# Nanobody substitutions against Csm2

Target, the bacterial CRISPR system protein Csm2: MALPNAQTIKEIIKGDTKKLVQEAERMGEHFRNLKAKRKELTTSQIRNVFGSVKKMEMKGFDANELRLLKPKLAYAAYRPGAKDGTRDLRTVLSTAIDCVEEDKEKFENFCNFFEAILAYHRAAGGK

Starting nanobody: QVQLQESGGGLVQAGGSLRLSCAASGSGEDIKFSTWYRQAPGKQREWVATMSRNGKENYASSVEGRFTLSRDNAKNTVYLQMNSLKPEDTAVYYCNLLVDLEFYWGQGTQVTVSS

In silico complex, binder last:
Amino acid sequence: MALPNAQTIKEIIKGDTKKLVQEAERMGEHFRNLKAKRKELTTSQIRNVFGSVKKMEMKGFDANELRLLKPKLAYAAYRPGAKDGTRDLRTVLSTAIDCVEEDKEKFENFCNFFEAILAYHRAAGGK
Amino acid sequence: QVQLQESGGGLVQAGGSLRLSCAASGSGEDIKFSTWYRQAPGKQREWVATMSRNGKENYASSVEGRFTLSRDNAKNTVYLQMNSLKPEDTAVYYCNLLVDLEFYWGQGTQVTVSS
């Protein structure tokens, strides 16, 4: 599995941009491998979560609003038709949210990580 | 649609300096990440440095202390200042920008460091 472990995610959220880029790229390739097995990430189901993150980035960080994205991620990952890719993304992002706590700078790093993951997924041929 | 223009490469003597530029045009969105890679002949592409929009910077150990990232948001341009250059820094340098969920690659600029 090409998913970062919890310690690596913590370092990314603390501001390690090398690990951020490296792990987001590995996740994009992971999603491409899942697509070959018909277990691909379907990002349409997480678009509302991404929109909420972008809105919070523009309007101001709220730790409670961020935590409330975790049930939205779970809903996307476990609704009928969701595949391993969406569940894997939920696992990584839910852990990353936990690392943010009350820290605005860590929230900004989380936003960076989320965007990088989606970008690398698209770069690898995902939808 | 974003267009990248890389510049600033060339030939320099060991110990010298160069500043690479990577300018993005065609989008109103800010650069989320800027990453520089380099590739010497016969070697794999090597990560050099990354800067996030919120100013977090990390460098490869081989260049830390000698290379510095910076940006000019008004010009939507990122820079790689390369000081104390060594012959082993000789490579084609590639700019990679993340803008609006898309990665854009420059075509590469040659940096040659002579002894």

The site is mostly helical, including target residues T17 to V21, F50 to E57 and E105 to A123, with G15 and D16 in a loop. Numbering is sequential along each chain rather than by an antibody scheme. All structures and binding effects here are computed, not measured.

Each trial makes one substitution in the nanobody and compares the result with the running best, initially the starting design.

## Trial 1: F103L

F103 in CDR3 rests against the target's A119 and Y120. What does a smaller, aliphatic side chain do here?

Prediction: The design ranks far better and becomes the running best. Leucine keeps both contacts, while the binder's L98 gains contact with target A116 and its N58 loses some packing against target T17. Leucine may fit this shallow hydrophobic surface more comfortably than a rigid ring.

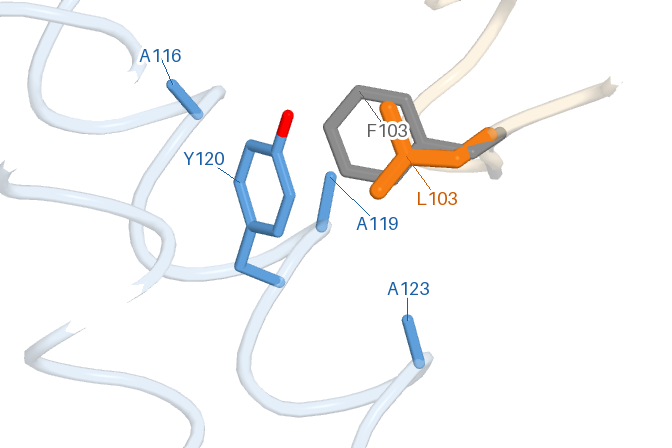
F103L, with the old side chain in gray, the new one in orange and target A116, A119, Y120 and A123 in blue. Only one of the repeated predictions is pictured each time, with dashes for its possible hydrogen bonds; the text counts only contacts that most of the models share.

## Trial 2: L101N

L101 in CDR3 lies against target F50, E115 and R122. Can a polar residue of similar size stand in?

Prediction: Affinity is computed to be far lower, so leucine stays. Asparagine only grazes target E115, A119 and R122 and loses F50. An amide is probably a poor partner for that aromatic ring and the neighboring carbon chains.

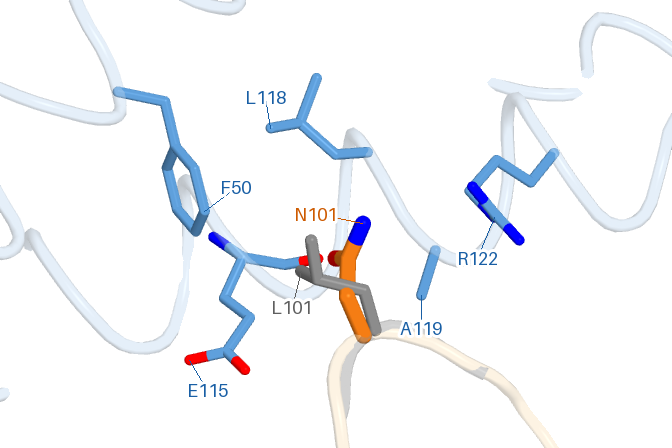
L101N beside target F50, E115, L118, A119 and R122.

## Trial 3: N58T

N58 in CDR2 hydrogen-bonds with target T17, through both backbone and side-chain atoms. How does threonine compare?

Prediction: It ranks far worse and is dropped. The variant has no reliable modelled pose, so its contacts are unknown. The shorter, branched side chain plausibly cannot reproduce the amide's bonding geometry.

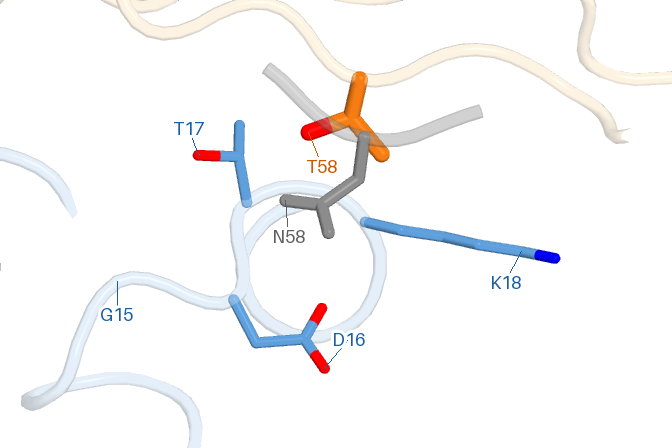
N58T beside target G15, D16, T17 and K18.

## Trial 4: E102Q

E102 in CDR3 forms a salt bridge with target R122. What happens without its charge?

Prediction: The ranking is about the same, and glutamate is retained. Glutamine still leans against R122. The salt bridge may add little, as is common where water competes for charged groups.

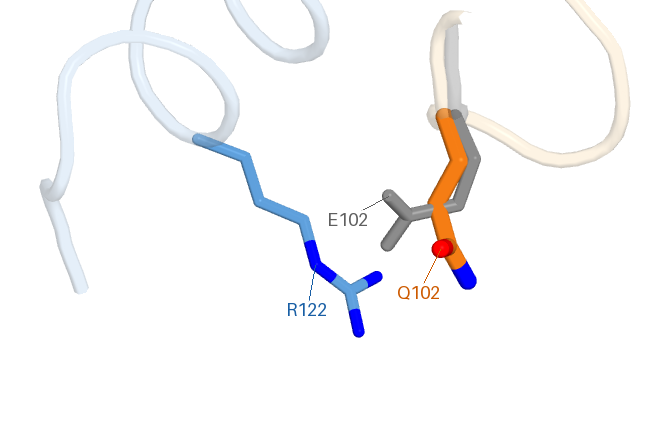
E102Q beside target R122.

## Trial 5: N54L

N54 in CDR2 touches target E108 and hydrogen-bonds to target N109 and N112. How does a hydrophobic replacement fare?

Prediction: Leucine is predicted to impair binding greatly and is not kept. It touches E108 but makes no hydrogen bonds. The binder's K56 loses its salt bridge to target E105 and picks up target T17, while the binder's T50 loses its backbone bond to T17. A nonpolar group in this polar patch seems to disturb the wider loop.

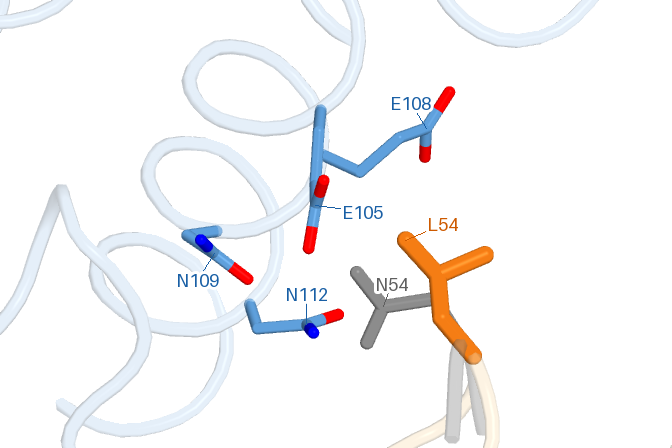
N54L beside target E105, E108, N109 and N112.

## Trial 6: L103N

The binder's L103 covers target A119 and Y120. What if it becomes polar at much the same size?

Prediction: The design ranks far worse, with no dependable pose, and L103 remains. Since both phenylalanine and leucine sit against this patch, hydrophobic character probably matters alongside size.

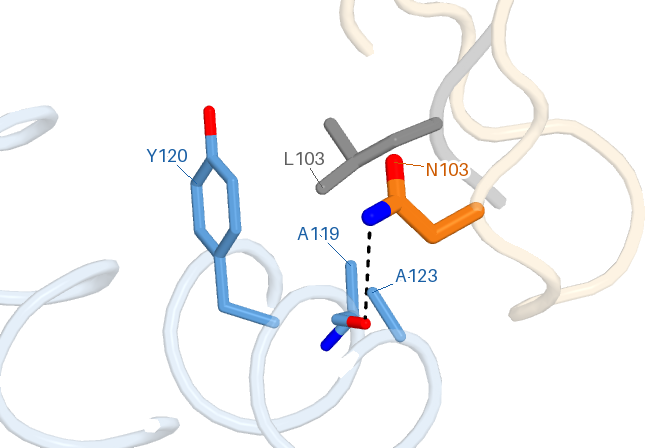
L103N beside target A119, Y120 and A123.

## Trial 7: T50L

T50 in CDR2 touches target T17 and shares a backbone hydrogen bond with it. What follows from a larger, nonpolar side chain?

Prediction: Predicted affinity is much lower, and threonine stays. Leucine contacts target T17 and V21, but the hydrogen bond disappears. The binder's N54 also loses its bonds to target N109 and N112, and its K56 leaves target G15. The added bulk may push CDR2 out of position.

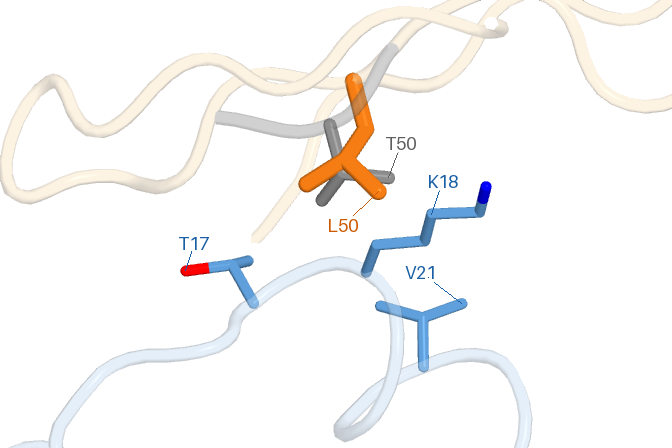
T50L beside target T17, K18 and V21.

## Trial 8: R53N

R53 in CDR2 makes a salt bridge with target E57. What does a short, neutral amide do instead?

Prediction: R53N is predicted to improve binding and joins the running best. Asparagine hydrogen-bonds to target N112, while the binder's N54 gives up its own bond there. That exchange does not clearly explain the gain. Removing a long, charged side chain may matter more.

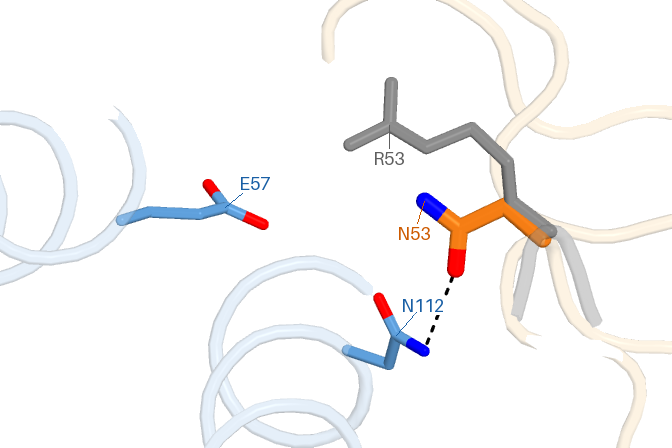
R53N with target E57 and N112.

## Trial 9: F33L

F33 in CDR1 contacts target L20 and N112. How does leucine fare in place of this ring?

Prediction: The design ranks better, so F33L is carried forward. Leucine keeps only the L20 contact. The binder's D100 and L101 gain backbone hydrogen bonds with target E115, while its L98 leaves target A119. Less bulk may let the binder seat more comfortably.

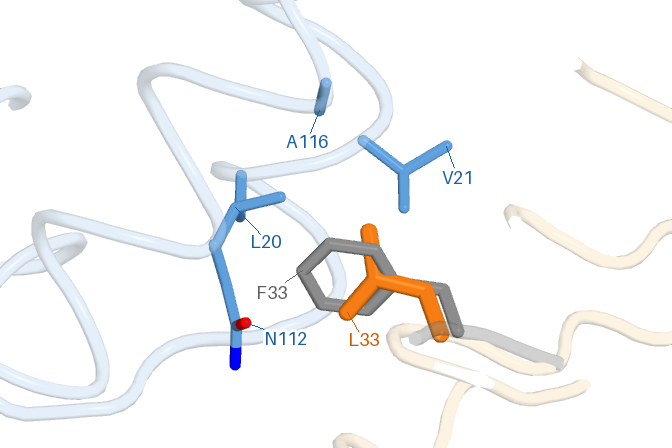
F33L beside target L20, V21, N112 and A116.

## Trial 10: E102Q

The binder's E102 still pairs with target R122. What does neutralizing it do now that R53N and F33L are present?

Prediction: Predicted affinity again hardly changes, and E102 stays. Glutamine touches R122 and this time hydrogen-bonds to it. A neutral polar partner appears sufficient.

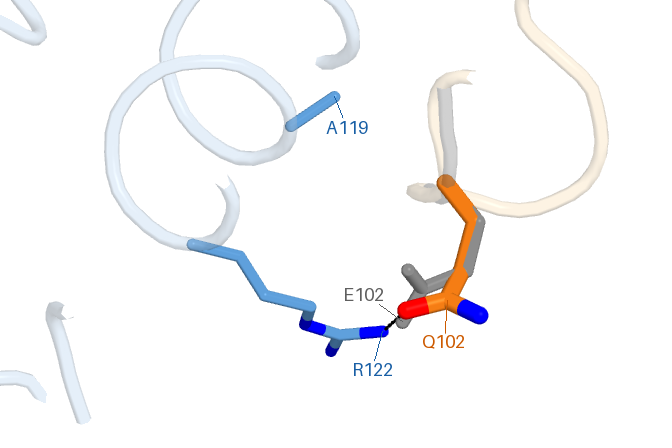
E102Q beside target A119 and R122.

## Trial 11: N54H

The binder's N54 now touches target E108 and hydrogen-bonds to both E108 and N109. How does a polar ring compare?

Prediction: Histidine ranks about level with asparagine, which is retained. It touches E108 without the hydrogen bonds, and the binder's K32 loses its salt bridge to target E57. Those bonds therefore look dispensable in this design. Polarity may separate histidine from leucine, although leucine was tested on an earlier running best.

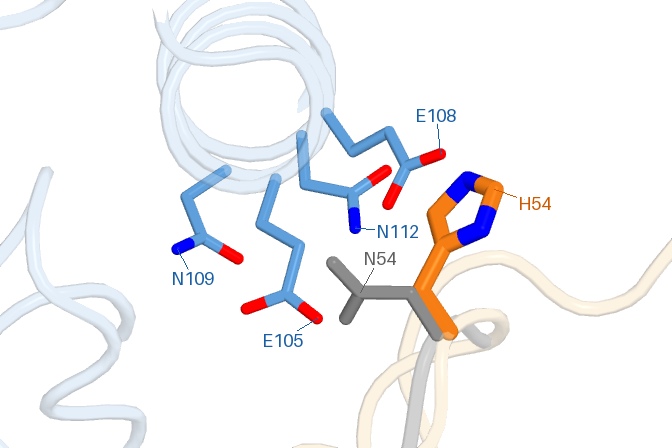
N54H beside target E105, E108, N109 and N112.

## Trial 12: N53Y

The binder's N53 hydrogen-bonds to target N112. What happens with a large aromatic residue here?

Prediction: The ranking is essentially unchanged, so N53 remains. Tyrosine finds no lasting target contact. The binder's N54 regains target N112, its L98 trades target E115 for A119, and the D100 and L101 backbone bonds to E115 vanish. This suggests that losing arginine drove the gain in trial 8, and that the E115 bonds are unlikely to explain trial 9 alone.

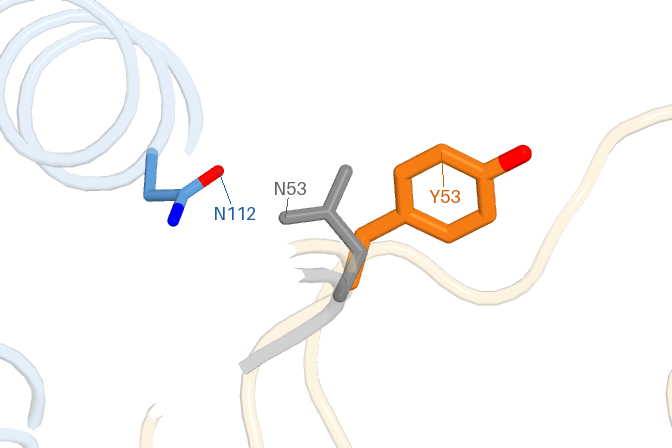
N53Y beside target N112.

## Trial 13: S52R

S52 in CDR2 only brushes target T17 and N112. What does a long, positive side chain do here?

Prediction: Affinity is predicted to be lower, and serine stays. Arginine touches target T17, forms a salt bridge with E105 and hydrogen-bonds to N109. However, the binder's L33 shifts from target L20 to N112, and its T50 loses target V21 and the backbone bond to T17, though its N58 gains packing there. The displaced contacts seem to outweigh the new ones.

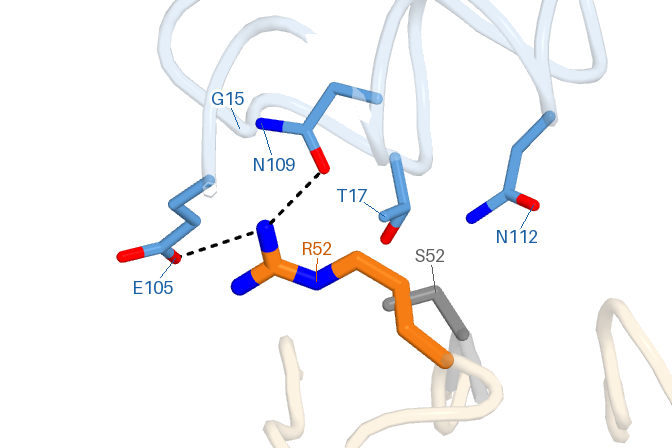
S52R beside target G15, T17, E105, N109 and N112.

## Trial 14: L33R

The binder's L33 rests on target L20. How does a charged residue fare in its place?

Prediction: It ranks far worse and is discarded. No trustworthy pose emerges, but the likely cost is burying a charge against a hydrophobic spot that accommodates leucine or phenylalanine.

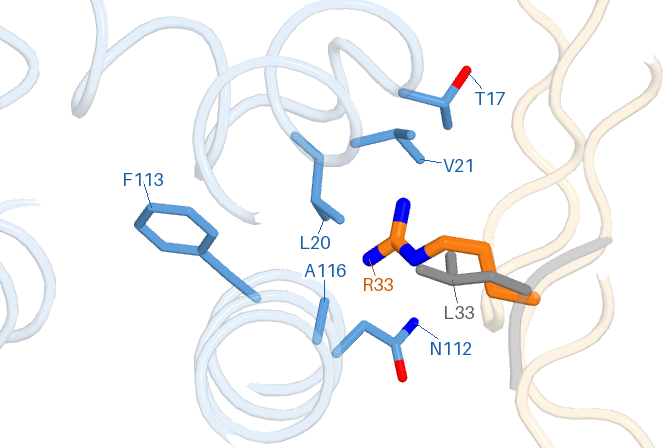
L33R, laid onto the earlier design's pose, with target T17, L20, V21, N112, F113 and A116.

## Trial 15: L98W

L98 in CDR3 lies against target E115 and A116. What does a broad aromatic side chain do on this helix?

Prediction: Tryptophan is predicted to impair binding severely, so L98 stays. It extends its contacts to target N112 and A119, while the binder's D100 and L101 lose their backbone bonds to E115. Those bonds were lost harmlessly in trial 12, so crowding is the likelier cause.

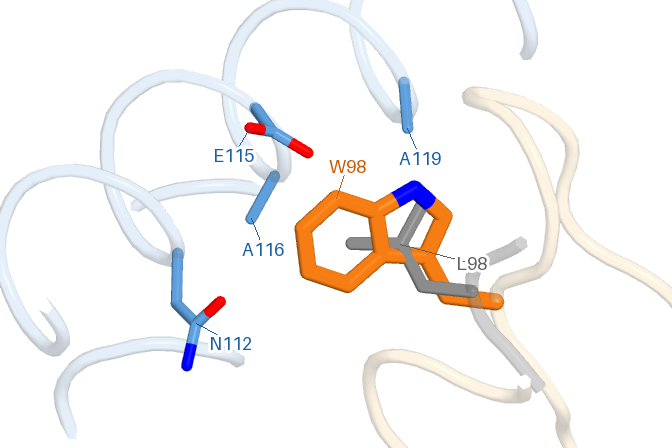
L98W beside target N112, E115, A116 and A119.

## The final design

The best design is F33L/R53N/F103L. It ranks far better than the start, and its interface is predicted with confidence.

Final sequence: QVQLQESGGGLVQAGGSLRLSCAASGSGEDIKLSTWYRQAPGKQREWVATMSNNGKENYASSVEGRFTLSRDNAKNTVYLQMNSLKPEDTAVYYCNLLVDLELYWGQGTQVTVSS

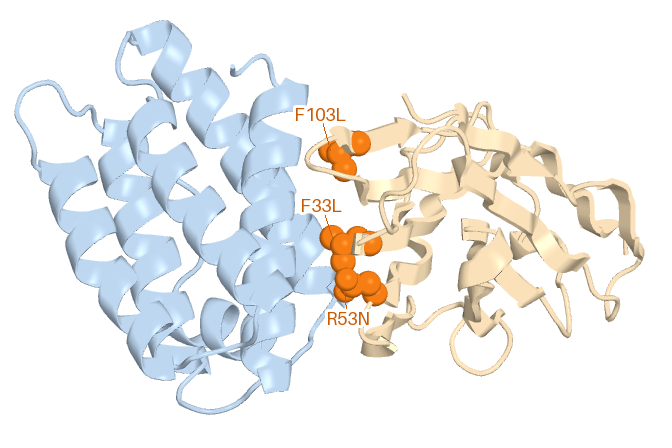
The final complex, with the target in pale blue, the binder in pale orange and the side chains that differ from the start as orange spheres.

## What Csm2 wants from a binder

The predictions favor medium-sized hydrophobic side chains at the nonpolar contacts: binder L33 on target L20, L98 on A116, L101 on F50 and L118, and L103 on A119 and Y120. They disfavor aromatic bulk at binder positions 33, 98 and 103, arginine at 33, and asparagine at 101 or 103.

In CDR2, they favor compact polar residues: binder T50 and N58 against target T17, a small S52, and asparagine or histidine at 54 beside target E108. Binder position 53 accepts neutral asparagine or tyrosine, and 102 accepts glutamate or glutamine opposite target R122. The binder's K32, W47 and K56 also contact the target but remain untested.

Avoid leucine at binder positions 50 and 54, threonine at 58, and arginine at 52 or 53. In these predictions, a comfortable fit appears to count for more than an extra salt bridge or a wider footprint.